User: The target is V-type ATP synthase subunit F.

Target sequence: MARYQIAVIGDKDSVLGFKALGLATFPVDSVDQARTTLHTIAKENYGIIYLTETLAASMDSDIARYKDELTPAIILIPGKEGSQGIGMRNIKKAVERAVGADIL

Starting binder: VLEDINFFVFLAALYITLLVLEKRVKNSKSDDHPGKAFAFKKIDEAGKVLIEIARKYLSGEIDLKETEKRLRPAARMAEEVVVASFNAMA

This is the structural model for those sequences.
Amino acid sequence: MARYQIAVIGDKDSVLGFKALGLATFPVDSVDQARTTLHTIAKENYGIIYLTETLAASMDSDIARYKDELTPAIILIPGKEGSQGIGMRNIKKAVERAVGADIL
Amino acid sequence: VLEDINFFVFLAALYITLLVLEKRVKNSKSDDHPGKAFAFKKIDEAGKVLIEIARKYLSGEIDLKETEKRLRPAARMAEEVVVASFNAMA
């Protein structure tokens, strides 16, 4: 039985910070490895699987397989290049909107 | 060691998880189910912690090192929310 409820699939650099927060991390080197990892850990009672959006771009059918499942819920996250490509302002806006912060 | 951009990614991921779970719990069973009330309570508690961390960091009240220190227990709260939420939907 898994002791973690949230797993993270992504490249080594993208998962490192989540590991520091104590989340289960699954670094992968390719889309093929990501597919294998996703379908393997989807059987292990994780409620939430974070998947980097660069990997997810090639995994539409794999992700769709769990669309109607109670678990896991697959949530896309920016990878290392996505964080740099989006810029600080866009990420700050997304966090502020998500948490309902009143900027007044 | 967290960087500013990575901090926002981690905070956003945790908070989006709460929003996804809240929606799924809300839609899963009758409004009277007692597991729903417990799940909503846990979601609200974790959400308030994440909002407070974000507000303090954005205002400059806490630095990035202190933010990372607070995000560790917030991640534990998020995992508790996952358990409570899926128990409510099961």

All structures, and all verdicts on whether binding rises, falls or holds, are computed rather than measured.

What do the binder replacements R76F and F86L do?

Model: R76 hydrogen-bonds to the backbone of target L21 and G22, while F86 rests against target G47, L70 and T71. Predicted affinity is about the same, so the start remains the incumbent. F76 has no stable partner and L86 keeps only target T71, suggesting that the lost contacts are dispensable here.

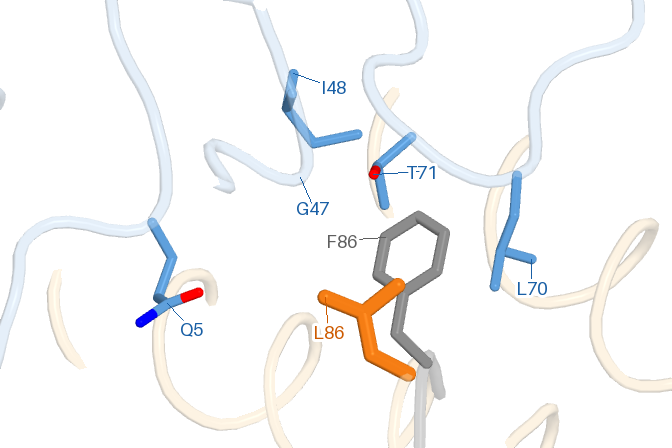
F86L near target G47, L70 and T71, with the old side chain gray, the new one orange and target residues blue. Only one of the repeated predictions is pictured each time, with dashes for its possible hydrogen bonds; only those that persist from model to model count as bonds in the text.

User: What about F8D with E79Y?

Model: F8 lies against target I91, K92 and V95; E79 touches target L23 and hydrogen-bonds to the backbone of Q5 and I6. This mutant has far lower predicted affinity. The binder shifts, with D8 meeting target M88 and Y79 bonding to the target backbone at Y4 and Q5. Neither replacement can be blamed separately.

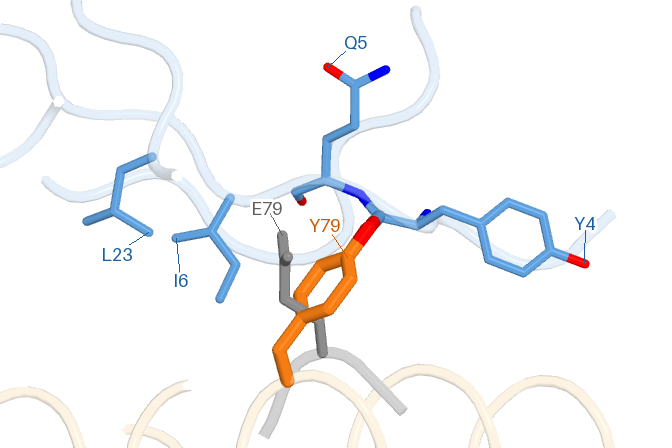
E79Y beside target Y4, Q5, I6 and L23.

User: And R55L?

Model: R55, in the second helix, only grazes target D102. Predicted affinity holds steady. L55 meets target I103, and binder Y15 and I16 gain contacts, apparently to little effect.

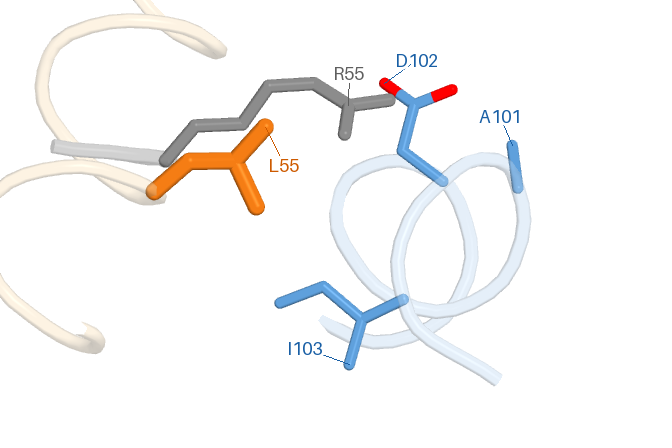
R55L with target A101, D102 and I103.

User: How does R72L with R76I fare?

Model: Both third-helix arginines hydrogen-bond to the target backbone, R72 at A20 and R76 at L21 and G22. Predicted affinity is lower. L72 still touches target L21, but those bonds vanish, as does one from binder E79 to target I6. Their combined loss may explain the drop.

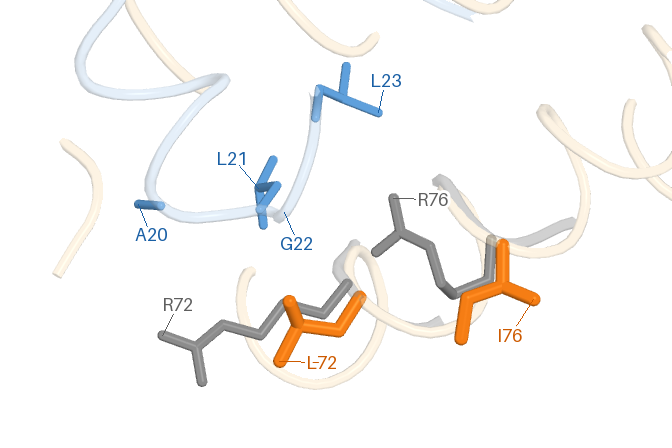
R72L and R76I by target A20, L21 and G22.

User: What if the replacement is R72K?

Model: Besides its bond to target A20, R72 leans on target L21. There is no appreciable change in predicted affinity. Lysine keeps the L21 contact without the bond, so that bond alone seems to matter little.

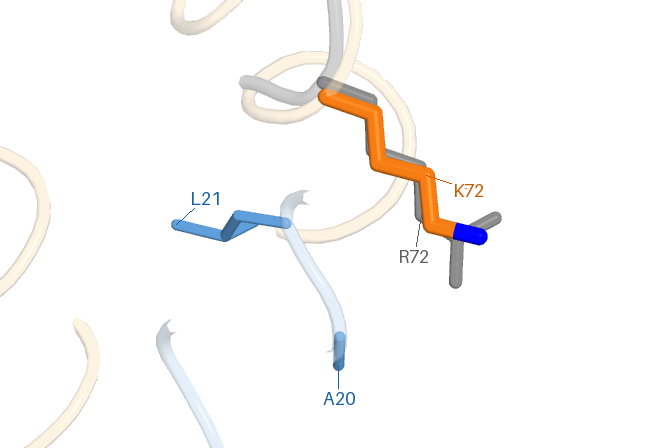
R72K next to target A20 and L21.

User: What happens with V83S?

Model: V83, in the third helix, sits against target Q5. Predicted affinity is far higher, and this mutant becomes the incumbent. S83 hydrogen-bonds to the backbone of target Y4, binder F86 gains target Y4 and I48, and binder N87 reaches target M1. A small hydroxyl side chain probably satisfies the backbone while letting the helix settle closer.

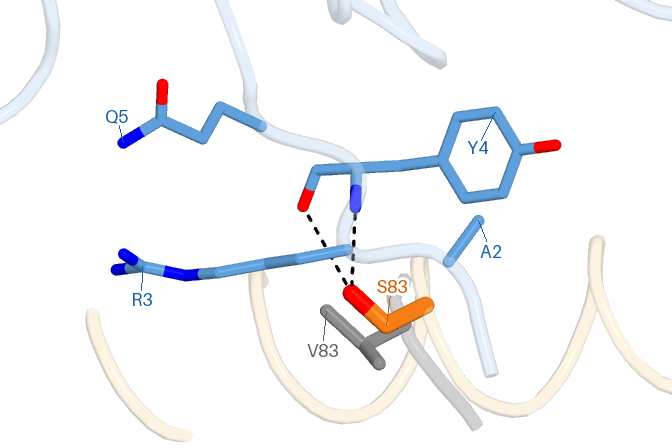
V83S alongside target A2, R3, Y4 and Q5.

User: On that background, what do T17Y and E68V do?

Model: T17 contacts target I48 and hydrogen-bonds to Y50, both on strands; E68 skims target A20 and L21. The pair leaves predicted affinity far lower. The binder cannot be placed reliably, so its new contacts are unknown. Tyrosine may be too large for the threonine's site, though E68V could contribute.

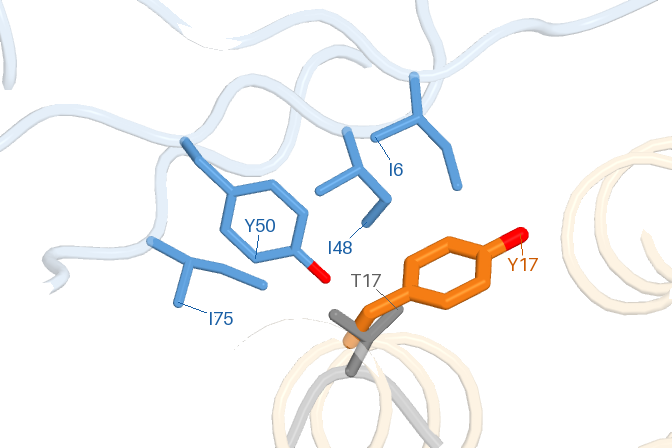
T17Y with target I6, I48, Y50 and I75.

User: And N6Q with Y15L?

Model: N6, in a loop, has no lasting partner, and Y15 touches target A98. Predicted affinity is essentially unchanged. Q6 brushes target D13, L16 and G17, and L15 only just reaches A98, so neither position appears to contribute much here.

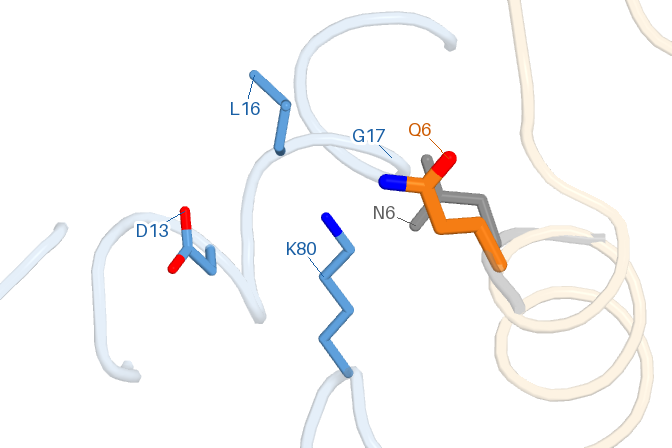
N6Q near target D13, L16 and G17.

User: How about F10V with A12G?

Model: In the first helix, F10 presses against target F18 and L21, while A12 grazes target I91. Predicted affinity is higher, and both replacements join S83 in the incumbent. V10 keeps those partners and adds target G17; G12 lightly meets target I91 and V95. Less bulk may ease the fit against the target's helices, but the credit cannot be divided.

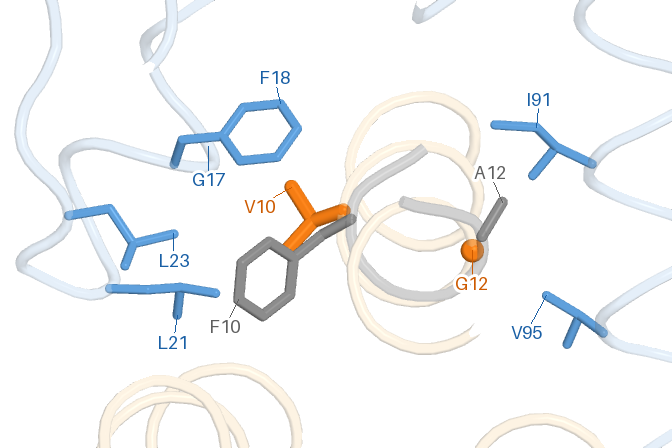
F10V and A12G among target G17, F18, L21, I91 and V95.

User: What comes of V10R with A78M?

Model: V10 contacts target G17, F18 and L21, and A78 skims target I6. The mutant roughly matches the incumbent in predicted affinity. R10 retains those partners and bonds to the G17 backbone, while M78 stays marginal. Arginine's aliphatic stem may stand in for valine.

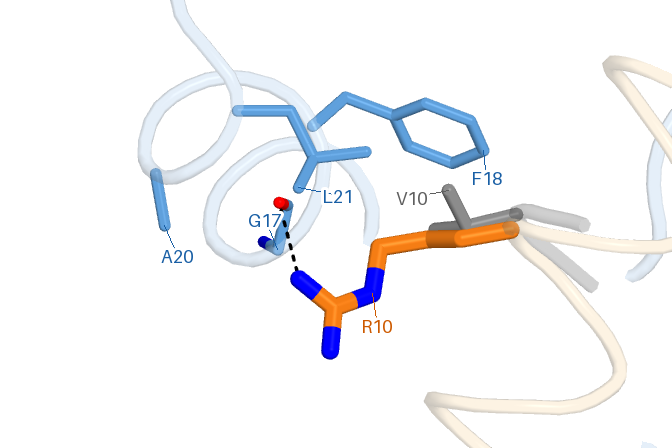
V10R by target G17, F18, A20 and L21.

User: And L21W with A54Y?

Model: Binder L21 rests on target I48, and A54 lightly touches target V95 and V99. Predicted affinity comes out lower. W21 spreads over target G47, I48, L70 and T71, and Y54 engages V95 and V99 more fully. However, binder V82 and F86 lose target I48, and F86 also loses G47. Tryptophan may be crowding them out, although its effect is not isolated.

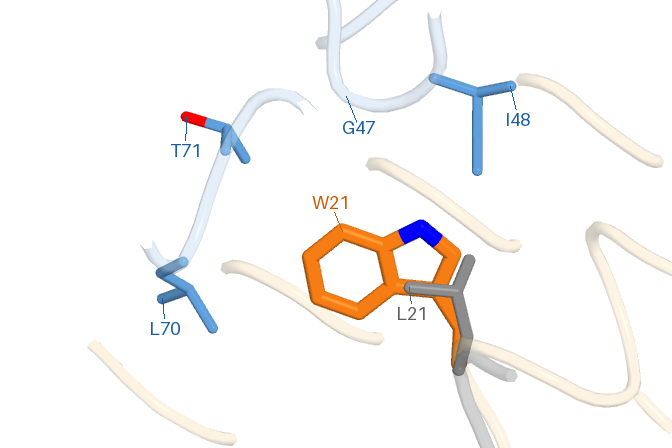
L21W against target G47, I48, L70 and T71.

User: What do L14D and A78S give?

Model: L14 sits at the edge of contact with target I6, L23 and Y50, as A78 does with I6. They give a far lower predicted affinity. Neither new residue holds a target contact, the binder shifts, and packing against target I48 and L23 is reduced. Placing polar groups, especially a charge, in these greasy surroundings is probably costly.

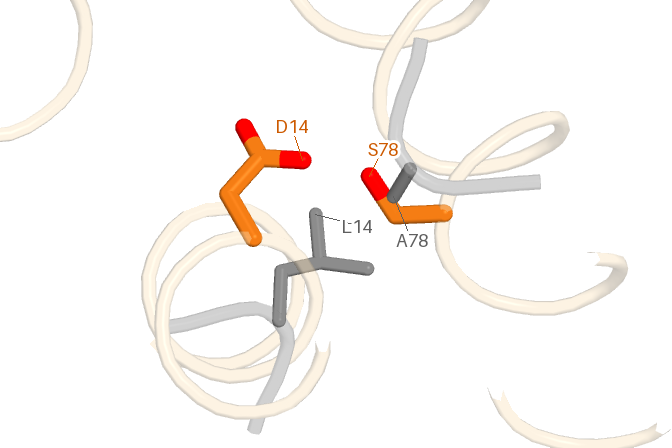
L14D and A78S, with the old binder laid onto the new pose.

User: What about E68W with A90M?

Model: E68 brushes target A20 and L21, and the terminal A90 brushes target L70. Predicted affinity stays level. W68 lies against target G17 and L21, and M90 against L70. The contacts do not explain why this extra packing brings no gain.

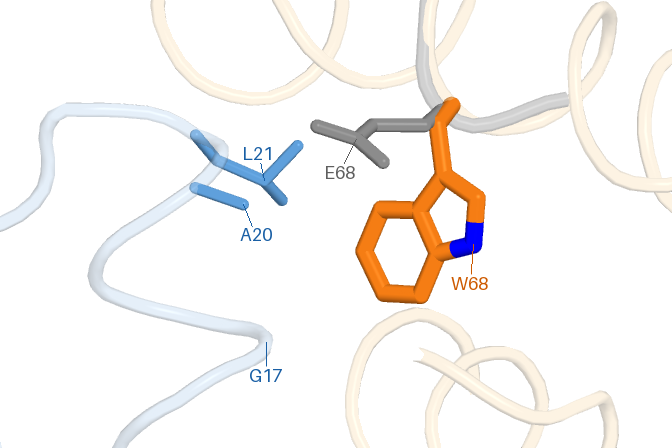
E68W near target G17, A20 and L21.

User: How does F8D do when paired with V10L?

Model: In the incumbent, F8 touches target M88, K92 and V95, and V10 touches target G17, F18 and L21. Predicted affinity is higher, so both replacements are carried forward. D8 keeps only M88, while L10 keeps all of valine's partners. The binder shifts, bringing its I5 onto target L16 and G17 and its Y15 from target A98 to N90. Leucine may fill its site better, or the shift may help. F8D also appears in the unfavorable mutant with E79Y, so its partner replacement or the background seems to matter.

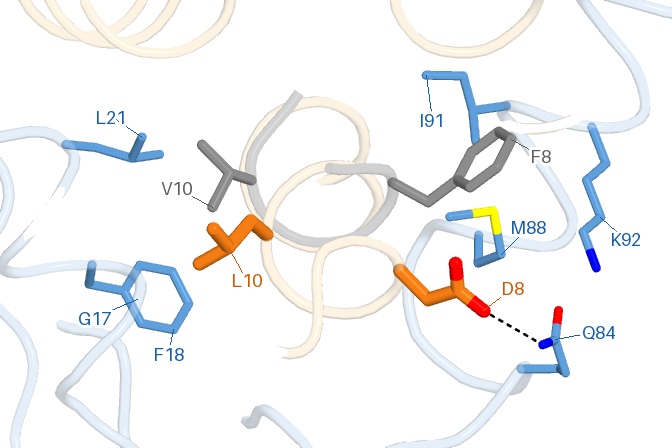
V10L and F8D with target G17, F18, L21, M88 and K92.

User: What does R76K do?

Model: R76 now hydrogen-bonds to the backbone of target L21. Predicted affinity hardly moves. K76 makes no persistent contact, again suggesting that this bond is optional.

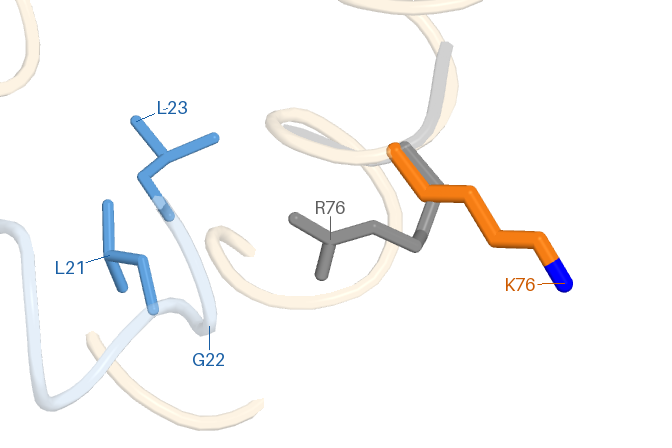
R76K beside target L21, G22 and L23.

User: And R76T with A84F?

Model: R76 has that same backbone bond, while A84 has no regular target partner. Predicted affinity is similar to the incumbent's. Neither new residue settles against the target, so the added ring probably has nothing to grip.

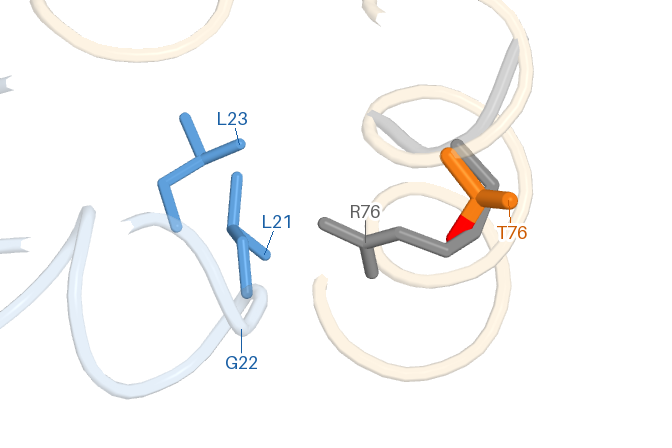
R76T near target L21, G22 and L23.

User: What happens with F86Y?

Model: F86 nestles among target Y4, G47, I48, L70 and T71. The replacement leaves predicted affinity about where it is. Y86 gains a hydrogen bond to the G47 backbone but loses I48, plausibly an even trade.

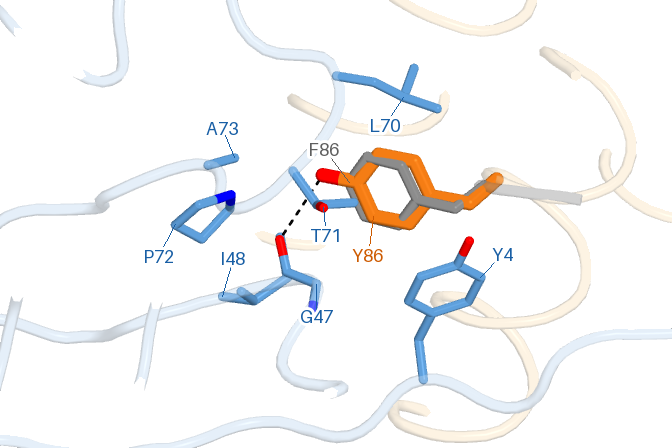
F86Y among target Y4, G47, I48, L70 and T71.

User: Which design is best overall?

Model: The incumbent carrying F8D, F10L, A12G and V83S, which has far higher predicted affinity than the start and a confidently modelled interface.

Its sequence: VLEDINFDVLLGALYITLLVLEKRVKNSKSDDHPGKAFAFKKIDEAGKVLIEIARKYLSGEIDLKETEKRLRPAARMAEEVVSASFNAMA

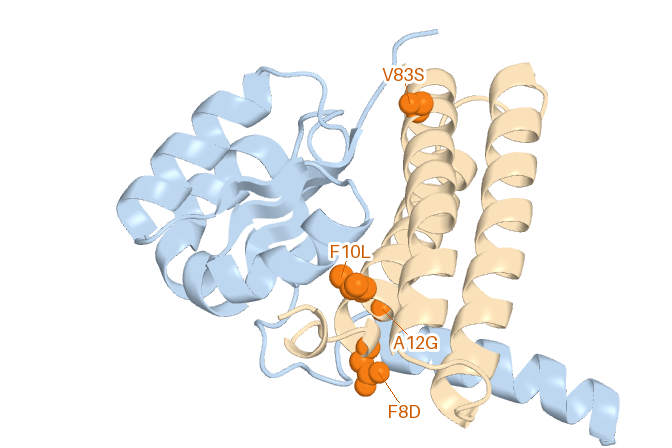
The whole final complex, with the target pale blue, the binder pale orange and side chains that differ from the start as orange spheres.

User: What does this target want from a binder?

Model: The predictions favor hydrophobic packing from the first and third helices, supported by well-placed hydrogen bonds. The clearest preference is for serine over valine at binder position 83, where a small polar side chain reaches the backbone of target Y4. Nearby, binder E79 bonds to the backbone of target I6, while binder V82 and F86 cover target G47 and I48; tyrosine serves about as well at 86.

In the first helix, the favored designs put valine or leucine at position 10 against target G17, F18 and L21, though arginine is tolerated. They keep nonpolar L14, and compact T17 bonded to target Y50. Binder D8 and G12 belong to the best design, but neither is tested alone.

The predictions argue against large aromatics at binder positions 17, 21 and 79, a charge at 14, and making both 72 and 76 hydrophobic, although each warning rests on paired replacements. Either arginine can change while the other stays, and extra hydrophobic contact at 55, 68 or 90 brings no predicted benefit.